# Shaping a minibinder against a helix-turn-helix regulator

The target is a helix-turn-helix transcriptional regulator from Actinomycetes, or possibly one domain of it. The binder is an 88-residue helical minibinder. All structures and binding outcomes here come from prediction, and none has been measured.

Target sequence: MNQLPAASAHSADDCHDQGPLVPMGPDEVQRISRILKALADPTRLQLLSMIKNSPGGEACVCALTAPLGLTQSTVSHHLKTLTEAGLISRDKRGPWAWYSIVPDRLDAVGFLLTSSPPQRPRSTIT

Starting binder sequence: GPVTADTVRDLFRRAAERARERGLEEEAEAIEKKYEINRPNFERLVRERKAAGMSDEELRKEIKGEVLAAMEDLSDHLEEIGKEVVND

Here is the predicted structure of the unmutated complex.
């Protein structure tokens, strides 16, 4: 009739029996945070998608600016933000800038945010 | 004078001319191609800013910024040439 009292304060009926929980290293969590901040913009997601889906995971700047209908300044700023976050790299080929996906940069975000499928060797994905 | 889509074309043309004067022929061709690929976007920019009531003074400043951003996507020498052209 009465609810059981807090007699289970002697027994662990809450978190006392949890094994030790280990936080992610502070440098890794900061790196993931910077990546997520760089991704939190519709235009930057579009640019990243366009580069990723281009042959070889790379695109010339001219292919990135014209289709979006945005100003040169806006696209240039977003590409710089993605580059500074390490998600893409910039390379000059003749007079043109080319942008490439940095391999495996997003893997840590995927491991953090999703349920892991059966293990796959990481070396086959890079 | 009034700012038009020709204002953008003239800035790119002058940048290409300066690149050629320095023997940078491949770069001059890239400047010209950058303009041609983006011509519809520049025309839209001018049209939309005028429809929104932007003054010629403000629009000229924005166009100069657009030319500089376009040159930044090219070689380091072209960024400097872009600064020279917009500051004429």
């Amino acid at each position: 009739m009465n609810q059981l009292p807090a007699a289970s304060a002697h027994s662990a009926d809450d978190c006392h029996d949890q094994g030790p929980l280990v936080p992610m290293g502070p440098d890794e969590v900061q790196r993931i945070s910077r990546i997520l901040k760089a991704l939190a913009d519709p235009t930057r997601l579009q640019l990243l998608s366009m580069i990723k889906n281009s042959p070889g995971g790379e695109a010339c700047v001219c292919a990135l600016t014209a289709p979006l209908g945005l100003t040169q300044s806006t696209v240039s700023h977003h590409l710089k933000t993605l580059t500074e976050a390490g998600l893409i790299s910039r390379d000059k080929r003749g007079p043109w800038a080319w942008y490439s996906i940095v391999p495996d940069r997003l893997d840590a975000v995927g491991f953090l945010l999703t349920s892991s499928p059966p293990q796959r060797p990481r070396s086959t994905i890079t | 004078g009034p700012v038009t889509a020709d204002t953008v074309r003239d800035l790119f043309r002058r940048a290409a001319e300066r690149a050629r004067e320095r023997g940078l022929e491949e770069e001059a061709e890239a400047i010209e191609k950058k303009y041609e690929i983006n011509r519809p976007n520049f025309e839209r920019l001018v049209r939309e800013r005028k429809a929104a009531g932007m003054s010629d003074e403000e629009l000229r400043k924005e166009i100069k910024g657009e030319v500089l951003a376009a040159m930044e996507d090219l070689s380091d020498h072209l960024e400097e040439i872009g600064k020279e052209v917009v500051n004429d």

The target's site has a helical part, where a loop containing Gly69 and Thr71 links the helix carrying Val61 and Ala66 to the one carrying Gln72 and Ser73. Beside it lie strands bearing Arg90 and Trp96, with Pro95 in the connecting loop. The binder faces this surface with its second and third helices.

Each trial introduces mutations into the template, meaning the best binder so far, and is judged against it. The starting design is the first template.

## Trial 1: E26G+N41M+R44Y

E26G+N41M+R44Y gives a large predicted loss. In the template's second helix, Glu26 rests on target Pro95, Asn41 hydrogen-bonds to the backbone of target Ala66, and Arg44 grazes target Gly69. The variant cannot be placed reliably on the target. Methionine cannot replace asparagine as a hydrogen-bond donor, and glycine tends to weaken helices, but no single mutation can be blamed.

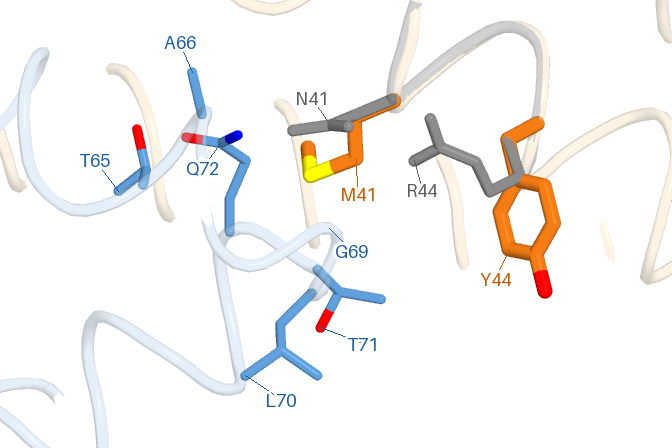
N41M and R44Y laid onto the template's pose near target Ala66 and Gly69, with old side chains gray, new ones orange and target residues blue. These views use one predicted model apiece and draw its polar contacts as dashes; the description keeps to bonds found in a majority of the models.

## Trial 2: E27Y

E27Y is computed to be unfavorable. Binder Glu27, in the second helix, hardly reaches target Pro95, whereas tyrosine packs against it. Hydrogen bonds also appear from binder Glu66 to target Thr71 and from binder Asp73 to target Ser76. These added contacts do not explain the loss, and the template stays.

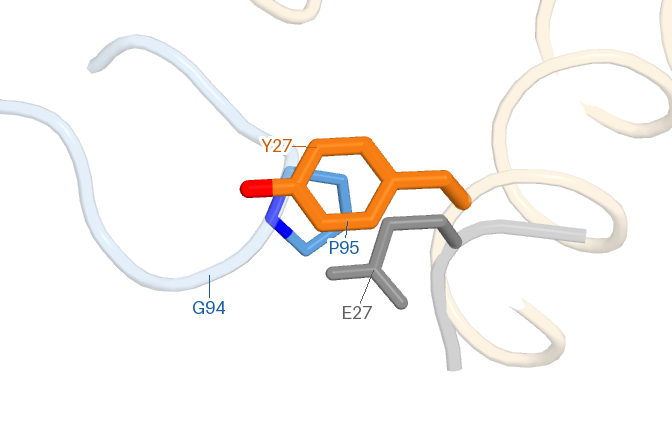
E27Y beside target Gly94 and Pro95.

## Trial 3: F42V+E62D+L74Y

A large predicted loss follows F42V+E62D+L74Y. In the template, Phe42 lies against target Gln72, Leu74 lies against target Trp96, and Glu62 brushes target Thr71. No dependable binding arrangement emerges for the variant. Valine may leave a gap, or tyrosine may crowd the target's strands, but the effects cannot be separated.

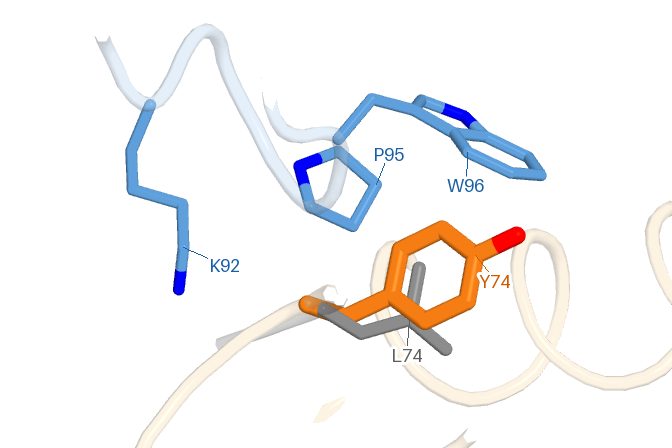
L74Y overlaid on the template's pose, with target Lys92, Pro95 and Trp96.

## Trial 4: K33M

K33M is computed to be neutral and is not kept. Lysine and methionine at this second-helix position both lean on target Trp96, which suggests that either long chain can cover the ring. A new salt bridge from binder Asp76 to target Lys92 brings no evident benefit.

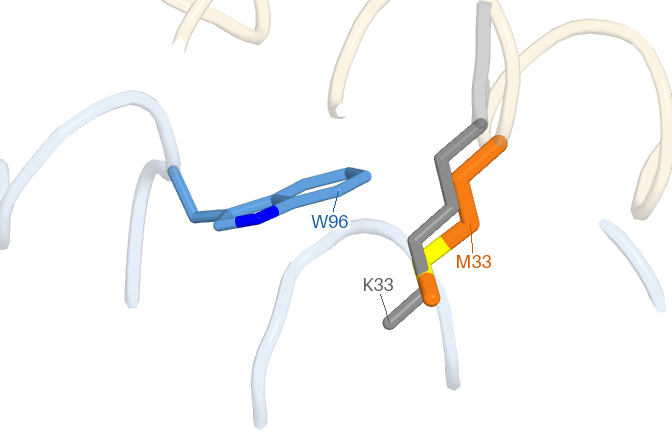
K33M next to target Trp96.

## Trial 5: K34I+A69V+D73M

K34I+A69V+D73M yields a large predicted gain and becomes the template. In the binder's third helix, Asp73 packed only against target Val61. Met73 reaches target Val61, Thr65, Gln72 and Ser76, and its backbone hydrogen-bonds to target Arg90. A flexible, nonpolar chain plausibly suits this space between helices better than a carboxylate, which is costly to bury.

Meanwhile, binder position 34 trades a hydrogen bond to target Gln72 for packing against target Cys62. Binder position 69 keeps its contact with target Gln72 but loses that with Ser73. This trial alone cannot divide the credit.

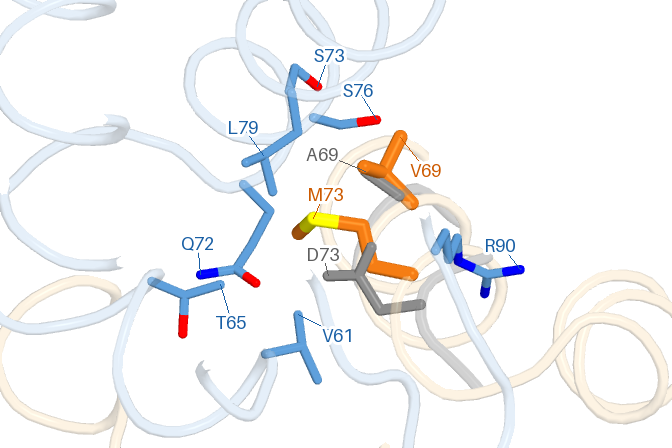
D73M and A69V among target Val61, Thr65, Gln72, Ser76 and Arg90.

## Trial 6: F42E+R44L+E66D

F42E+R44L+E66D is computed to be strongly unfavorable. The template's Glu66, in the third helix, hydrogen-bonds to the backbone of target Gln72 and Ser73 and to the serine's side chain. This is the start of a target helix, where exposed amides welcome a carboxylate, and aspartate may be too short to reach. The binder also loses the Phe42 ring beside target Gln72 and Arg44 near target Gly69. With no trustworthy model of the variant complex, the cause stays open.

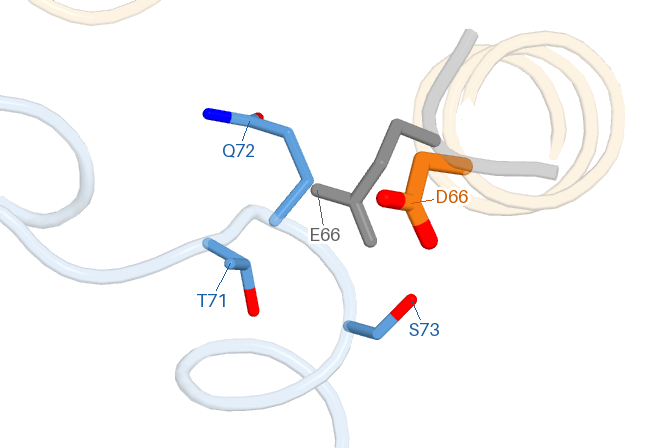
E66D superposed on the template's pose at target Thr71, Gln72 and Ser73.

## Trial 7: E26Y+L45F+L74F

For E26Y+L45F+L74F, the predicted loss is large. Binder Tyr26 still meets target Pro95, and Phe45 sits more firmly against target Thr71 than leucine did. Binder Phe74 spreads across target Val61, Cys62 and Trp96 but lacks the backbone hydrogen bond that Leu74 makes with target Ala97.

Salt bridges from binder Glu72 and Asp76 to target Lys80 and Arg90, respectively, also vanish, and binder Ile34 leaves target Cys62. The added bulk seems to disturb the surrounding fit.

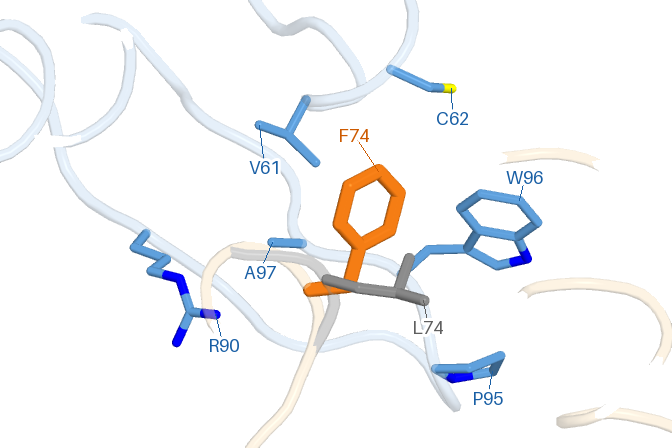
L74F with target Val61, Cys62, Trp96 and Ala97.

## Trial 8: I34Y

I34Y is computed to be favorable and joins the template. Binder Ile34 touches only target Cys62. Tyrosine keeps that contact, extends to target Gln72 and Trp96, and hydrogen-bonds to the glutamine. A ring with a polar tip appears well matched to this mixed surface. Elsewhere, binder Ile37 gains target Cys62 and binder His77 gains target Lys92, while binder Asn41 stops packing against target Gly69.

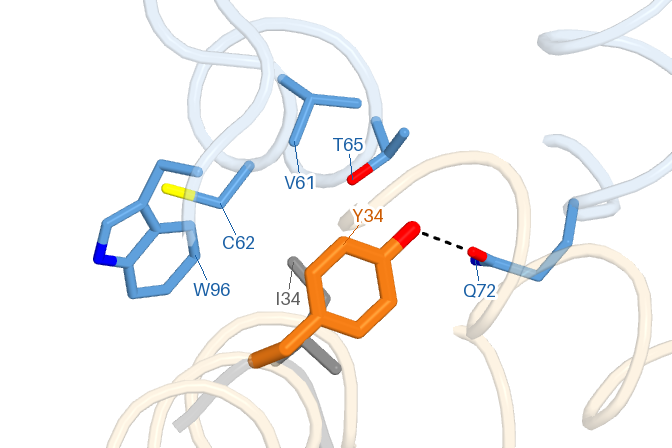
I34Y amid target Cys62, Gln72 and Trp96.

## Trial 9: Y34H+I37W+D76Y

Y34H+I37W+D76Y brings a predicted loss. Binder His34 retains the hydrogen bond to target Gln72 and touches target Cys62 and Thr65, but no longer reaches Trp96. Binder Trp37 adds contact with target Ala63. In the binder's fourth helix, Tyr76 only skims target Arg90, where aspartate formed a salt bridge. The lost aromatic packing or the lost charge pair could account for the result.

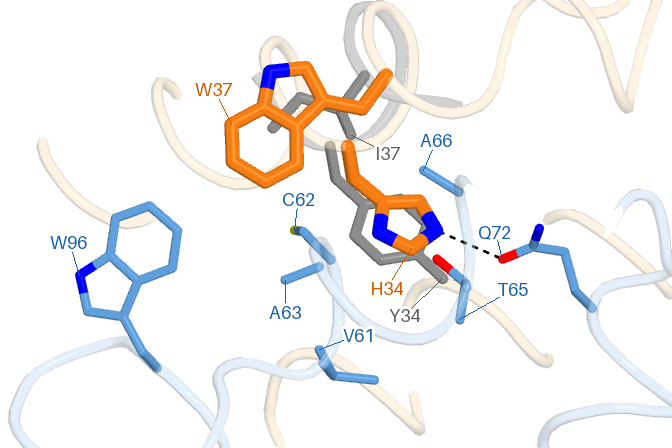
Y34H and I37W near target Cys62, Ala63, Gln72 and Trp96.

## Trial 10: A30E+Y34I+E72R

A30E+Y34I+E72R is computed to be highly unfavorable. Returning binder position 34 to isoleucine leaves it touching only target Cys62, reversing trial 8. Binder Ala30 fits against target Pro95 and Trp96, while glutamate keeps only the tryptophan. Binder Arg72 preserves the backbone hydrogen bond to target Arg90, though it may bring like charges together. Removing tyrosine probably contributes, but the other mutations' shares are unknown.

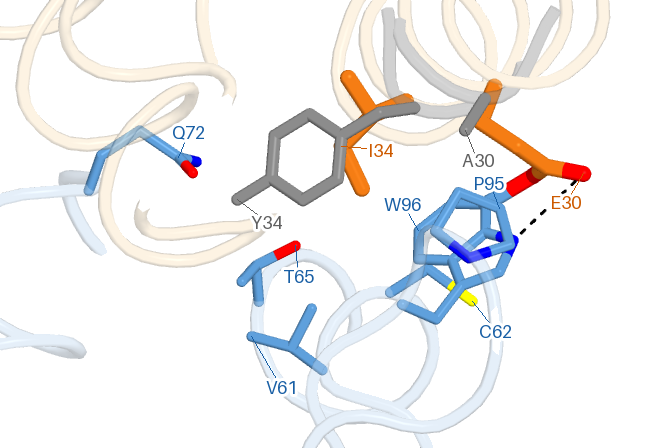
Y34I and A30E with target Cys62, Gln72, Pro95 and Trp96.

## Trial 11: R49H+E66H+E72D

The result of R49H+E66H+E72D is a large predicted loss, and the variant finds no convincing position on the target. Binder Arg49 is only marginally in contact with target Thr71, and binder Glu72 bonds to target Arg90 through its backbone, as aspartate also could. Suspicion therefore falls on E66H, which removes the carboxylate facing target Gln72 and Ser73, although it is not tested alone.

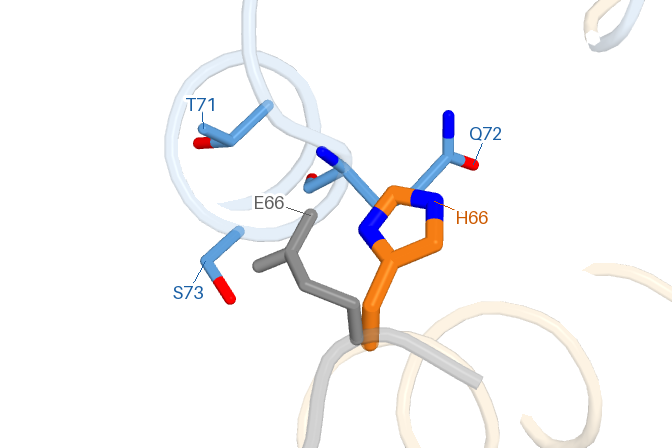
E66H placed on the template's pose beside target Thr71, Gln72 and Ser73.

## Trial 12: L74M

L74M produces essentially no predicted change, so leucine stays. Both side chains rest on target Trp96, and both allow the backbone hydrogen bond to target Ala97. Preserving these may be what matters, since lost contacts from binder Met73 to target Val75 and from binder His77 to target Lys92 carry no clear cost.

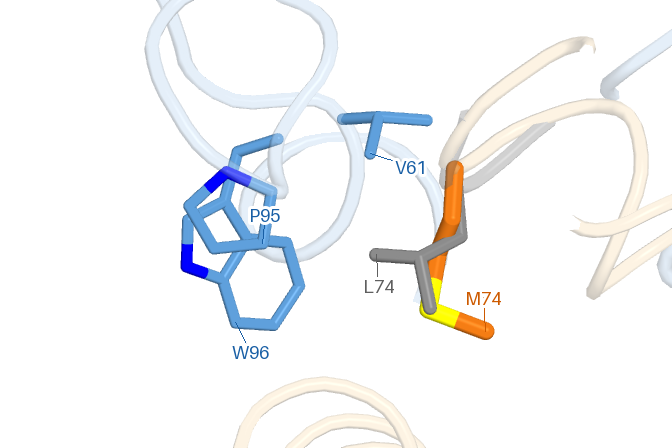
L74M beside target Val61, Pro95 and Trp96.

## Trial 13: E27Y

On the present template, E27Y is computed to be neutral and is not adopted. Binder Glu27 now already packs against target Pro95, and tyrosine simply does the same. The contrast with trial 2 shows that a mutation's effect can depend on the rest of the binder.

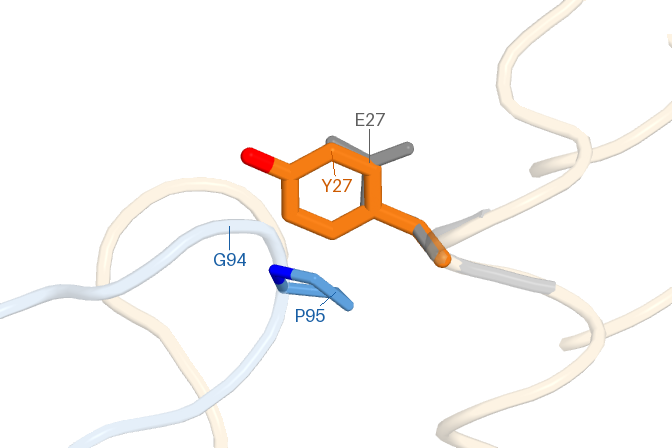
E27Y at target Gly94 and Pro95.

## Trial 14: H77E

H77E gives neither a predicted gain nor a loss. Glutamate at this fourth-helix position keeps histidine's packing against target Lys92 and adds a salt bridge to it. Water may compete for both charges, leaving little net benefit. The template keeps histidine.

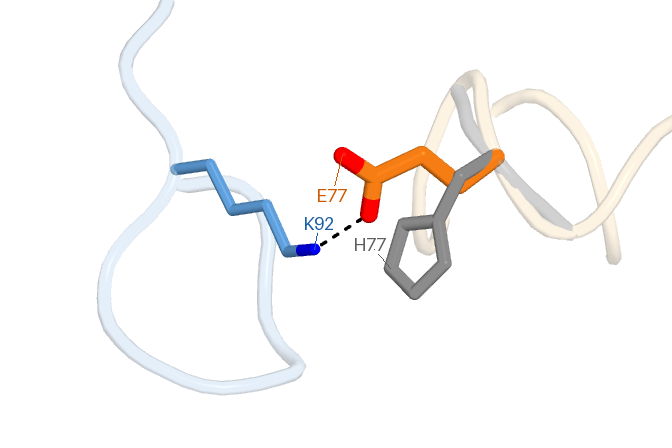
H77E next to target Lys92.

## Trial 15: G1S+L74M+E79G

G1S+L74M+E79G leaves the prediction about level and is not carried forward. Binder positions 1 and 79 make no persistent target contact before or after, and Met74 again preserves the interactions with target Trp96 and Ala97. Binder Ser75 replaces His77 against target Lys92. The salt bridge from binder Asp76 to target Arg90 disappears, suggesting that it is dispensable and unlikely to explain trial 9 by itself.

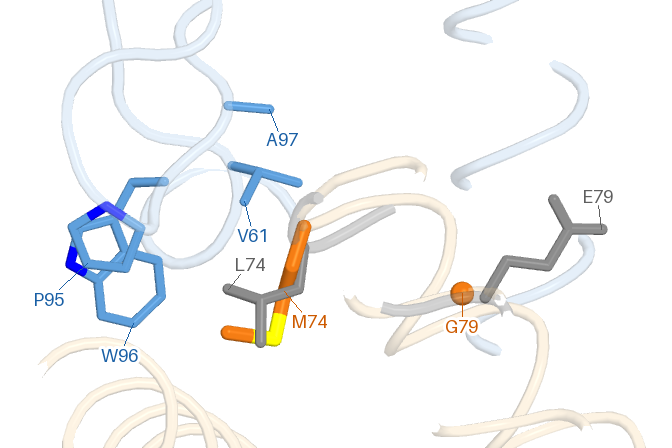
L74M and E79G, shown with target Pro95, Trp96 and Ala97.

## Trial 16: K33F+E66H+H77W

K33F+E66H+H77W is computed to be very unfavorable, and the variant's placement is too uncertain to read contacts from. Large rings replace binder Lys33, which lay on target Trp96, and binder His77, which lay on target Lys92. Both positions tolerated other substitutions, so losing the hydrogen bonds from binder Glu66 to target Gln72 and Ser73 is the likelier cause, though crowding remains possible.

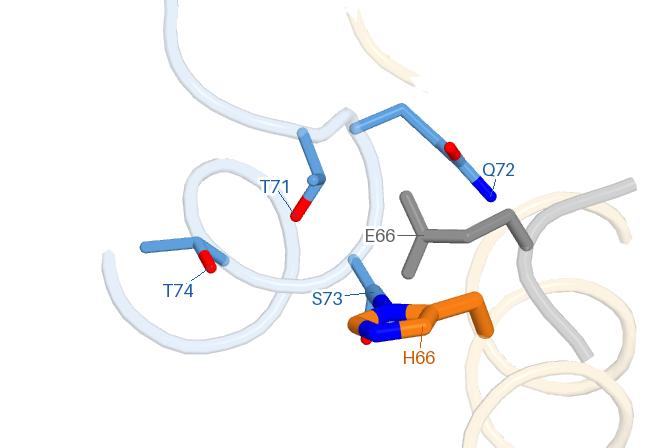
E66H with target Thr71, Gln72, Ser73 and Thr74.

## Trial 17: A30W+K33M+Y34L

With A30W+K33M+Y34L comes a large predicted loss. Binder Leu34 gives up tyrosine's contacts with target Cys62 and Gln72 and scarcely reaches Trp96. Binder Trp30 lies against target Lys92, Gly94 and Pro95, losing alanine's contact with Trp96. Binder Met33 still meets that target tryptophan and was neutral in trial 4, which points toward the other two mutations.

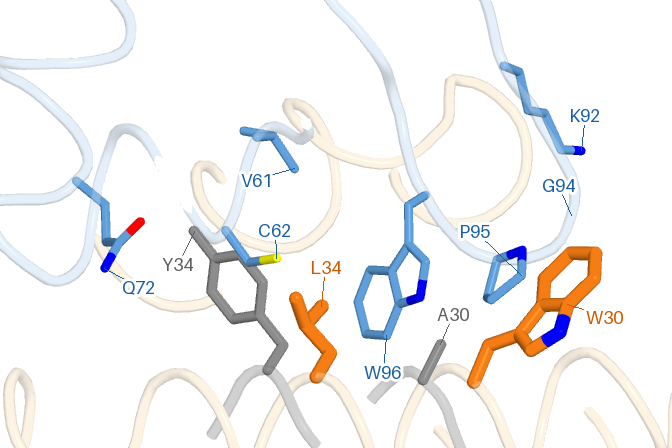
Y34L and A30W among target Cys62, Gln72, Lys92, Pro95 and Trp96.

## Trial 18: M73D

M73D causes a large predicted loss. Binder Asp73 keeps the backbone hydrogen bond to target Arg90 and adds a hydrogen bond to target Ser76, yet gives up methionine's packing against target Val61, Thr65, Gln72 and Val75. This reversal isolates one mutation from trial 5 and suggests that filling the space matters more than gaining a polar bond.

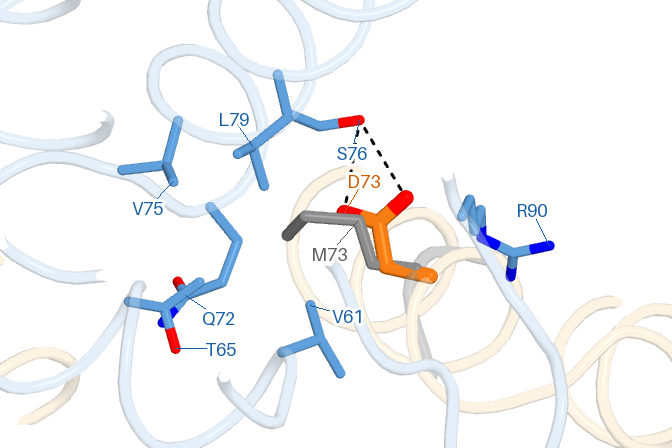
M73D surrounded by target Val61, Thr65, Gln72, Val75, Ser76 and Arg90.

## The final design and what the target favors

The best design is the template from trial 8. It carries K34Y+A69V+D73M relative to the start, with a large predicted gain and a confidently modelled interface.

Final binder sequence: GPVTADTVRDLFRRAAERARERGLEEEAEAIEKYYEINRPNFERLVRERKAAGMSDEELRKEIKGEVLVAMEMLSDHLEEIGKEVVND

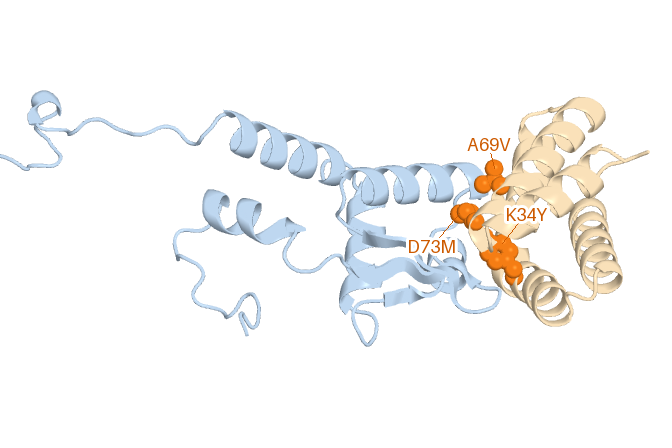
The whole final complex, with the target pale blue, the binder pale orange and side chains that differ from the start as orange spheres.

The predictions favor a long, nonpolar side chain at binder position 73, where methionine fills the space between the target's helices. At position 34 they favor tyrosine, which spans target Cys62 and Trp96 while hydrogen-bonding to target Gln72. Single mutations support both choices, whereas binder Val69 is never tested alone.

They also favor keeping binder Glu66 against the helix start at target Gln72 and Ser73. Every variant replacing it shows a large predicted loss, although each carries other mutations. On similarly indirect evidence, binder position 30 seems best kept small and position 42 aromatic. Position 74 accepts leucine or methionine, both of which cover target Trp96 and preserve backbone pairing with target Ala97.

Extra salt bridges to target Lys92 offer little computed benefit. The predictions argue against aspartate at binder position 73, smaller replacements for tyrosine at 34 and, more tentatively, bulky rings at 30 or 74, where new contacts come at the expense of the existing fit.